# Mutating an antibody against NADH-quinone reductase

The target is NADH-quinone reductase from Gammaproteobacteria, and the sequence used here may be a single domain of it.

Target sequence: MNLQIISLEGQTYLVNTIDENGVHPLEDRNKRPMQFHCLEEIKDYLNPRAYDEVWLEQRTPYEEMCGLGDDTGPLRVQLHWS

The binder is an antibody Fv with a heavy chain (HC) and a light chain (LC), each numbered sequentially.

Starting design: VH: QVQLQESGPGLVKPSETLSLTCTVSGFSISDYGRHWVRQAPGKGLEWLGVIYYSGYTYYNTPFTSRLTISVDTSKNQFSLKLSSVTAADTAVYYCARMIFGYFNHWGQGTLVTVSS VL: EIVLTQSPDFQSVTPKEKVTITCRASQSVGNYLHWYQQKPDQSPKLLIKHVNELESGIPSRFSGSGSGTDFTLTINSLEAEDAATYYCQQSGPRPATFGQGTKLEIK

In silico complex, binder last:
Amino acid sequence: MNLQIISLEGQTYLVNTIDENGVHPLEDRNKRPMQFHCLEEIKDYLNPRAYDEVWLEQRTPYEEMCGLGDDTGPLRVQLHWS
Amino acid sequence: QVQLQESGPGLVKPSETLSLTCTVSGFSISDYGRHWVRQAPGKGLEWLGVIYYSGYTYYNTPFTSRLTISVDTSKNQFSLKLSSVTAADTAVYYCARMIFGYFNHWGQGTLVTVSS
Amino acid sequence: EIVLTQSPDFQSVTPKEKVTITCRASQSVGNYLHWYQQKPDQSPKLLIKHVNELESGIPSRFSGSGSGTDFTLTINSLEAEDAATYYCQQSGPRPATFGQGTKLEIK
């Protein structure tokens, strides 16, 4: 199971888990995607033993709305949390 | 070696502002949330809030109007200010480092008494 | 806010006995449940993280179990130095919260 961290505009981060069944948002008790404000905050809440790899993807609302003429994917960086 | 140490006045008058500083050594402050926790005499632990290196803060709901946490990275310090204190704010105050949801390092704690 | 309720509030125990302390969460916290020991005039000390992961340097007589809403700290053969107050803490939903504490004394 891998972790995908999505960096959005406005210092907003979302977290997904990725397994053989697809992409699953990390949600609060109300079934809403948890929003984080920096990587340190996410690190406060994650158990590193639960995940094989942790990836950071950077997006902006403009790239999400306007990314059609150029099929370059989002920038991705693997994180190594100790 | 990771160390956190609280400093500040041990006595504060009602209605004034409680002000404490935590001095940090032995780790990069950019990698961890910096938390304040308190414990009233004979009582349990109460989480107050956190500040991250980015400056983002999150405060426990009862304290949102009175609490300010700040950081001075040049001094490896972060601070707590709690305004309009009453006797109910008498407690031992701890600074602590969280990682992965748990607090693995704590300061020694400093007693702050709110009294006339 | 998640309320953590510990049982018992207080227990007087004999050395060498098995001690069990429980922590119940008002809502599921998954596996984000941690245990601390606090002796008089000292800072809390992390014992167990994520339900059952023993912190480095903590004696193996300490163990943890549970999931979701019901969690247990066990001291398999109590020693005199284990007289302390024990707290559970959750890090699932924000804000982080602590149980009210369980005080163990030696008979």

The site centres on a helical stretch bearing Glu40, Glu41, Lys43 and Asp44, with loops alongside. Binder residues are marked HC or LC, and unmarked residues belong to the target. All structures and binding changes here are computed by a model, not measured.

## HC Y56A and HC F100V

Q: What happens when HC Y56A in CDR-H2 and HC F100V in CDR-H3 each remove an aromatic ring?

A: The candidate scores far below the starting design, which remains the parent sequence. HC Tyr56 originally hydrogen-bonds to His37 and rests against Glu41, while HC Phe100 lies against Lys43, Leu46, Pro48 and Ser82. The candidate cannot be placed reliably on the target, and neither mutation can be blamed alone.

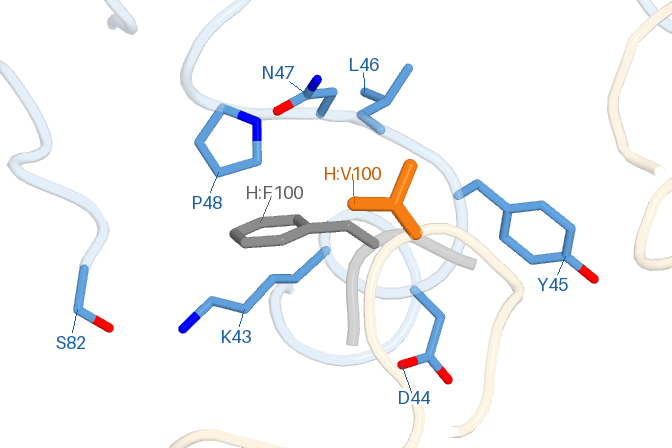
HC F100V near target Lys43, Leu46, Pro48 and Ser82, with the old side chain gray, the new one orange and target residues blue. Each close-up shows one of several predicted models, with close polar atoms joined by dashes; a bond that most other predictions lack is treated as absent in the text.

## HC F100V and LC P93L

Q: How does HC F100V fare alongside LC P93L in CDR-L3?

A: This is a poorer predicted binder, so the parent sequence stays. The pair removes the HC Phe100 ring and LC Pro93, which only grazes Arg29. Losing proline might loosen its loop, but the binding geometry is too uncertain to tell.

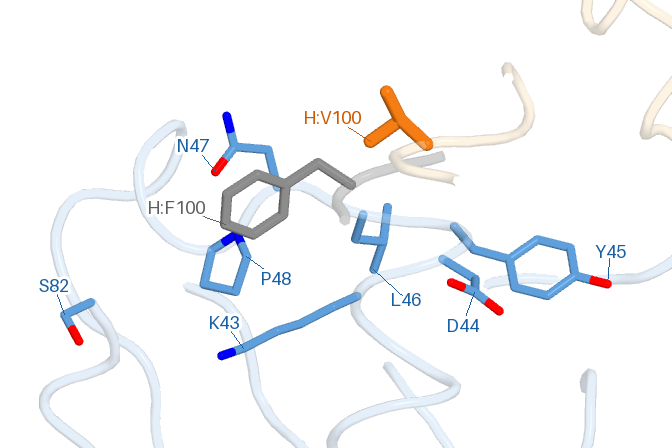
HC F100V beside target Lys43 through Pro48 and Ser82.

## LC E53Q

Q: Does neutralizing a CDR-L2 charge with LC E53Q matter?

A: The candidate scores below the parent sequence and is dropped. LC Glu53 forms a salt bridge with Arg49, whereas glutamine offers a hydrogen bond and packing. The side chains are similar in size, so the charge probably makes the difference.

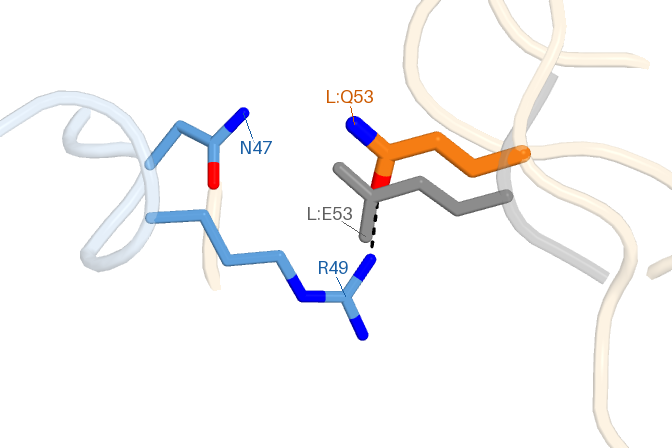
LC E53Q with target Asn47 and Arg49.

## HC Y53L and HC F100V

Q: What about combining HC Y53L in CDR-H2 with HC F100V?

A: The result is a poorer predicted binder, and neither mutation is kept. Both positions retain their backbone hydrogen bonds, but HC Val100 meets Leu46 and Asn47 without reaching Pro48 or Ser82. Salt bridges appear from HC Arg34 to Glu40 and LC Arg94 to Asp44, while CDR-L2 lets go of Asn47 and Arg49. The gains apparently fail to cover the losses.

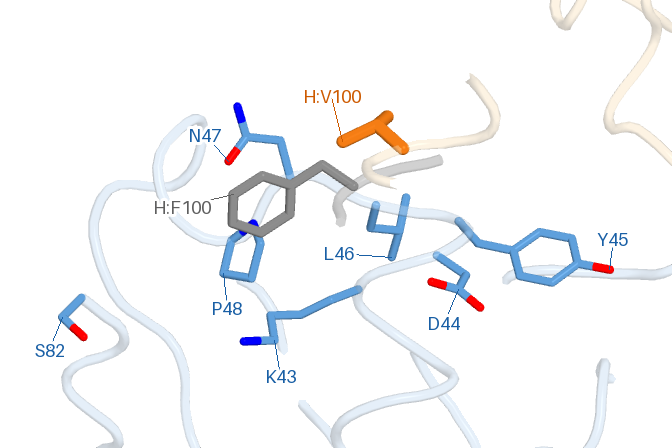
HC F100V among target Leu46, Asn47, Pro48 and Ser82.

## HC Y53S and HC I99L

Q: What follows from HC Y53S together with HC I99L in CDR-H3?

A: This better predicted binder becomes the parent sequence. HC Ser53 keeps the backbone hydrogen bond to Glu40 and adds another through its hydroxyl, a natural partner for a carboxylate. HC Leu99 touches Lys43 more lightly than isoleucine does, and HC Phe100 gains contact with Trp81. The new hydrogen bond is a plausible cause, though neither mutation is tested alone.

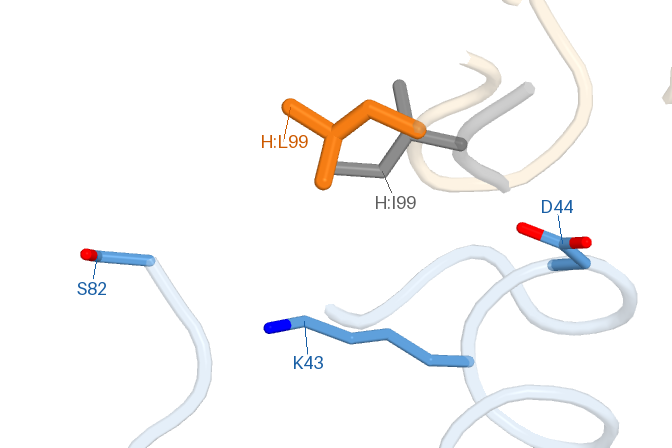
HC I99L with target Lys43, Asp44 and Ser82.

## HC F100A

Q: What does trimming a CDR-H3 side chain to a methyl group with HC F100A do?

A: The candidate scores above the parent sequence and replaces it. Alanine gives up Pro48, Trp81 and Ser82, but keeps the backbone bond to Lys43 and nestles against Leu46 and Asn47. HC Asp31 and HC Tyr32 now engage Lys43, and HC Leu99 takes over Asn47 from the light chain, although HC Tyr56 leaves Glu41. Removing the ring may let the heavy-chain loops settle more snugly.

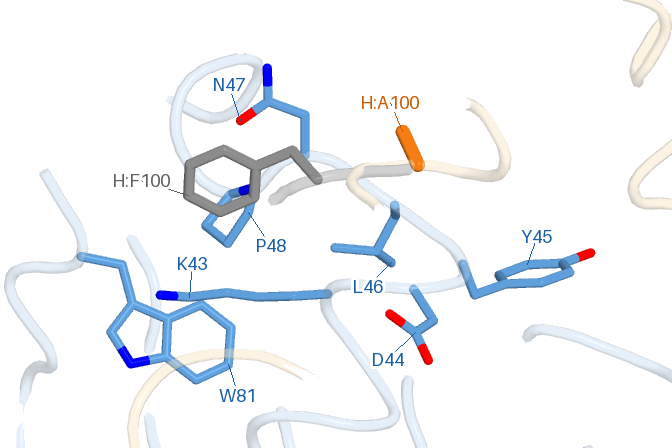
HC F100A near target Lys43, Leu46, Asn47 and Trp81.

## HC I29V

Q: Does shortening a CDR-H1 side chain with HC I29V change anything?

A: It scores about level with the parent sequence and is not adopted. HC Ile29 has no consistent contact with the target, and valine merely brushes Glu40, so little seems to be at stake.

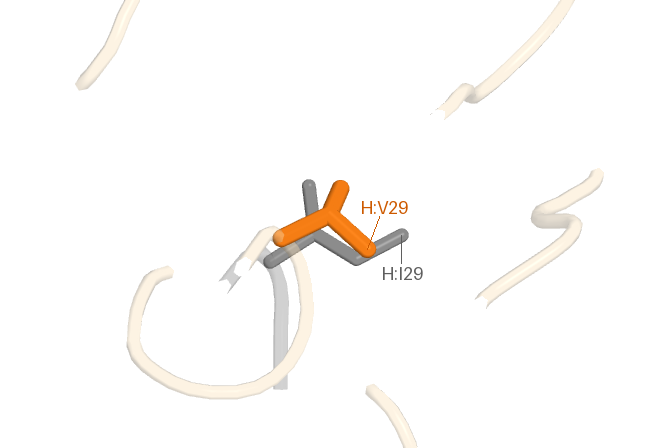
HC I29V, with no target residue near enough to draw.

## HC H35Y and HC S54I

Q: How do HC H35Y in CDR-H1 and HC S54I in CDR-H2 perform together?

A: They give a far poorer predicted binder and are discarded. HC His35 hydrogen-bonds to Asp44, while HC Ser54 skims Gln11, His37 and Cys38. No dependable arrangement emerges for the candidate, so a lost bond and crowding by larger side chains are only possibilities.

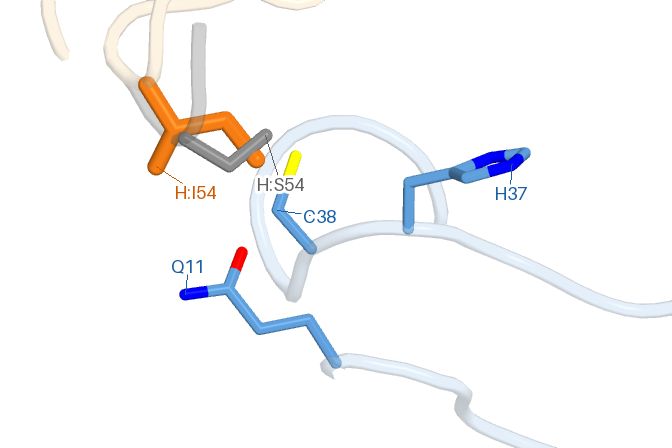
HC S54I with target Gln11, His37 and Cys38.

## HC A100I

Q: What is the effect of a larger aliphatic side chain in CDR-H3, HC A100I?

A: The candidate falls far below the parent sequence, so alanine stays. Isoleucine keeps alanine's contacts and adds Tyr45, but HC Tyr32 loses Lys43 and HC Leu99 loses Asn47. Branching next to a hydrogen-bonded backbone may disturb the neighbours. That would also fit the valine candidates, although each carries a second mutation.

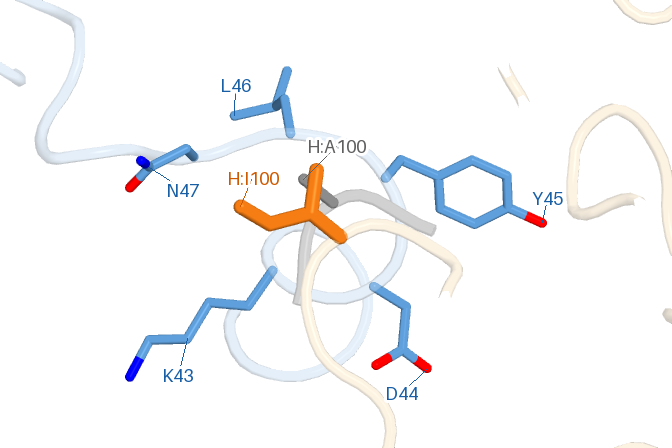
HC A100I beside target Lys43 through Asn47.

## HC G33K

Q: What happens when HC G33K adds a positive charge to CDR-H1?

A: A far poorer predicted binder results, and the parent sequence stands. HC Gly33 lightly touches Glu40 and Asp44, which might seem to invite lysine, yet the model finds no convincing placement for the candidate. There is probably no room for a long side chain.

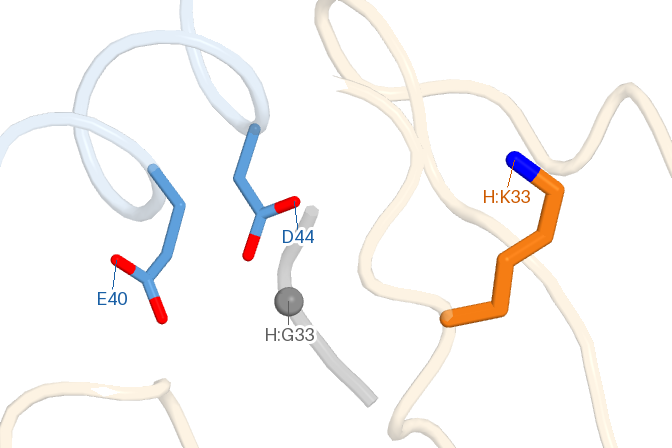
HC G33K laid onto the parent sequence's pose, with target Glu40 and Asp44.

## HC S30R and HC G101K

Q: How do HC S30R in CDR-H1 and HC G101K in CDR-H3 fare?

A: The pair scores below the parent sequence and is left behind. HC Arg30, like serine, only grazes Glu40. HC Lys101 keeps the backbone bond to Asp44 and leans on Tyr45, but LC Arg94 loses its salt bridge to Asp44. Neither new charge forms a bridge in exchange, which may explain the decline.

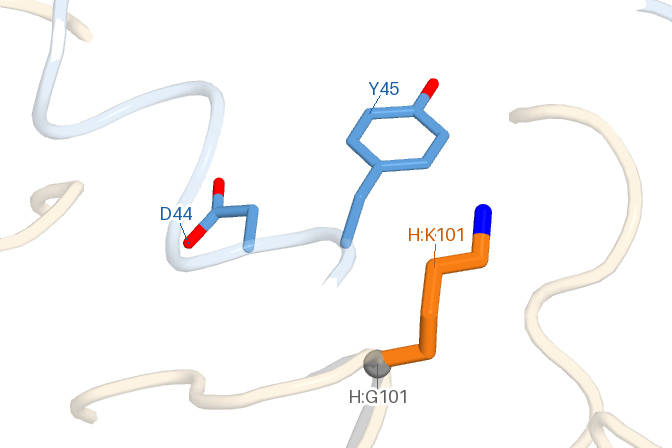
HC G101K with target Asp44 and Tyr45.

## HC M98E

Q: What does an acidic residue in CDR-H3, HC M98E, do?

A: It makes a much poorer predicted binder, so methionine is retained. HC Met98 rests against Asp44, and glutamate puts a negative charge beside that carboxylate. Repulsion is the likely reason that HC Asp31 also loses Lys43, HC Leu99 loses Asn47 and HC Ala100 loses Leu46.

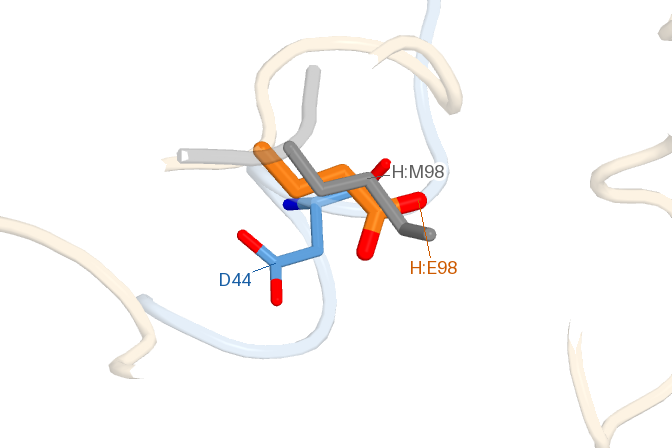
HC M98E with target Asp44.

## HC R34K

Q: Does exchanging basic residues in CDR-H1 with HC R34K matter?

A: The candidate scores above the parent sequence and takes its place. Arginine and lysine both form a salt bridge with Glu40, so the contacts do not explain the gain.

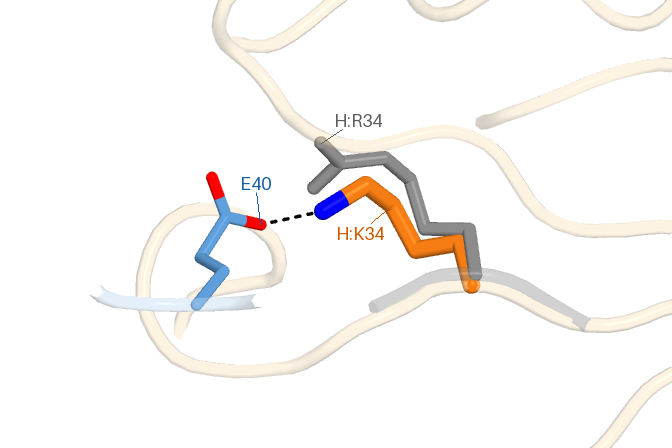
HC R34K with target Glu40.

## LC G92M

Q: What comes of adding a side chain to CDR-L3 with LC G92M?

A: Predicted binding is essentially unchanged, and the mutation is not carried forward. Glycine scarcely reaches Tyr45, whereas methionine lies against Met34 and Tyr45, and LC Arg94 gains a hydrogen bond to Tyr45. Extra contacts need not bring a net benefit.

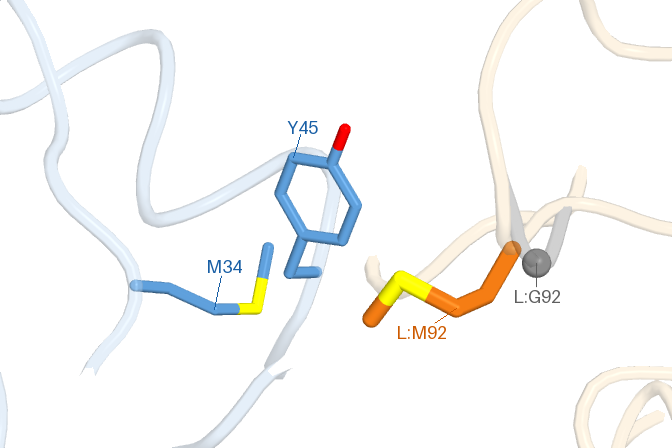
LC G92M with target Met34 and Tyr45.

## HC S53K and HC L99V

Q: How does HC S53K in CDR-H2 combine with HC L99V in CDR-H3?

A: The candidate is a poorer predicted binder and is set aside. HC Lys53 keeps the backbone bond to Glu40 but lacks serine's side-chain bond, and the HC Lys34 salt bridge disappears too. HC Val99 holds Asn47 but no longer reaches Lys43. Either mutation could be responsible.

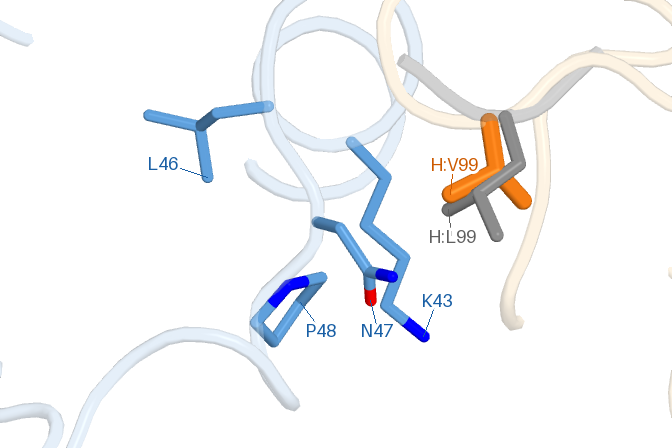
HC L99V with target Lys43, Leu46, Asn47 and Pro48.

## HC G33H and HC G101P

Q: What if HC G33H and HC G101P replace glycines in CDR-H1 and CDR-H3?

A: The candidate scores far below the parent sequence, which is kept. Its position on the target is unresolved. Histidine may crowd Glu40 and Asp44 where glycine just fits, while proline, rigid and lacking an amide hydrogen, could disrupt the backbone bond from HC Gly101 to Asp44.

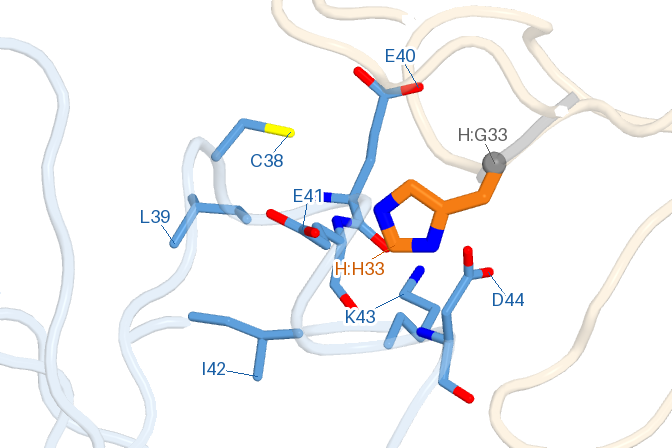
HC G33H laid onto the parent sequence's pose, with target Cys38 through Asp44.

## HC Y52R and HC S54N

Q: What do HC Y52R and HC S54N do to CDR-H2?

A: They yield a far poorer predicted binder and are not retained. HC Tyr52 spreads across Cys38, Glu40, Glu41 and Asp44, hydrogen-bonding to the last. Arginine keeps much of that packing and forms a salt bridge with Asp44, but LC Arg94 loses its own. HC Asn54 bonds to the His37 backbone, where serine makes only glancing contacts nearby. The arginines may compete for Asp44, though the mutations' effects cannot be separated.

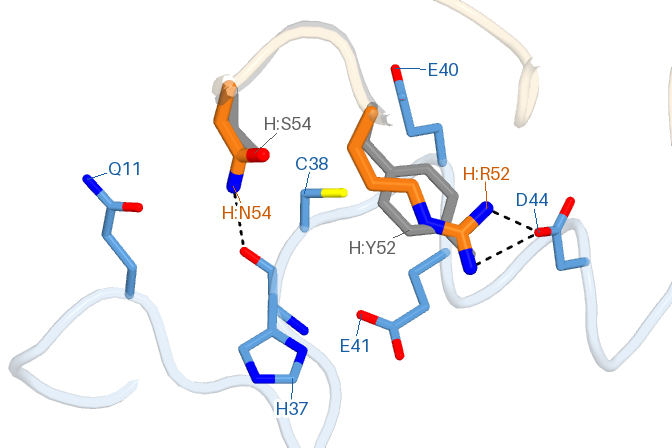
HC Y52R and HC S54N near target His37, Cys38, Glu40, Glu41 and Asp44.

## The final design

The best design carries HC R34K, HC Y53S, HC I99L and HC F100A. It is a far better predicted binder than the starting design, and its interface is modelled with confidence.

Final sequence: VH: QVQLQESGPGLVKPSETLSLTCTVSGFSISDYGKHWVRQAPGKGLEWLGVIYSSGYTYYNTPFTSRLTISVDTSKNQFSLKLSSVTAADTAVYYCARMLAGYFNHWGQGTLVTVSS VL: EIVLTQSPDFQSVTPKEKVTITCRASQSVGNYLHWYQQKPDQSPKLLIKHVNELESGIPSRFSGSGSGTDFTLTINSLEAEDAATYYCQQSGPRPATFGQGTKLEIK

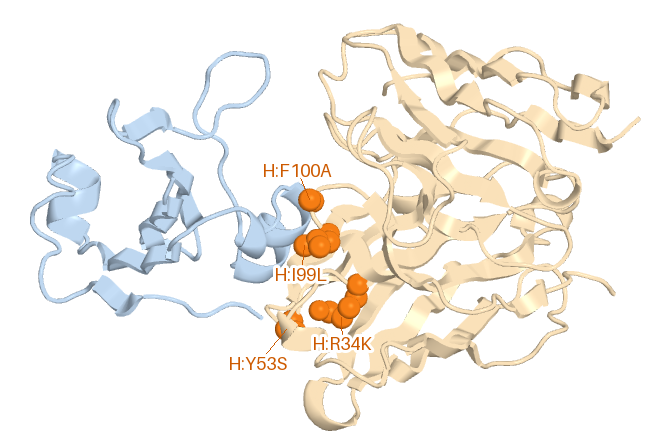
The final complex, with the target pale blue, the binder pale orange and side chains that differ from the start as orange spheres.

## What this target wants from a binder

The predictions favor well-placed partners for the acidic helix. Glu40 takes a positive charge from HC Lys34 and a small hydroxyl side chain from HC Ser53. Asp44 hydrogen-bonds with HC His35 and the aromatic HC Tyr52, with neutral HC Met98 alongside, while LC Arg94 bridges to both Glu41 and Asp44.

In CDR-H3, they favor small residues, HC Ala100 and HC Gly101, whose backbones bond to those of Lys43 and Asp44, with HC Leu99 covering Lys43 and Asn47. Around this core, HC Asp31 and HC Tyr32 meet Lys43, HC Tyr56 meets His37 and LC Gln27 meets Arg29. LC Glu53 is preferred to glutamine in the starting design, although its salt bridge is not among the final contacts.

The predictions argue against a negative charge at HC 98, bulk at HC 33 and beta-branching at HC 100. They also discourage adding positive charge simply because the site is acidic, especially where it displaces an existing salt bridge.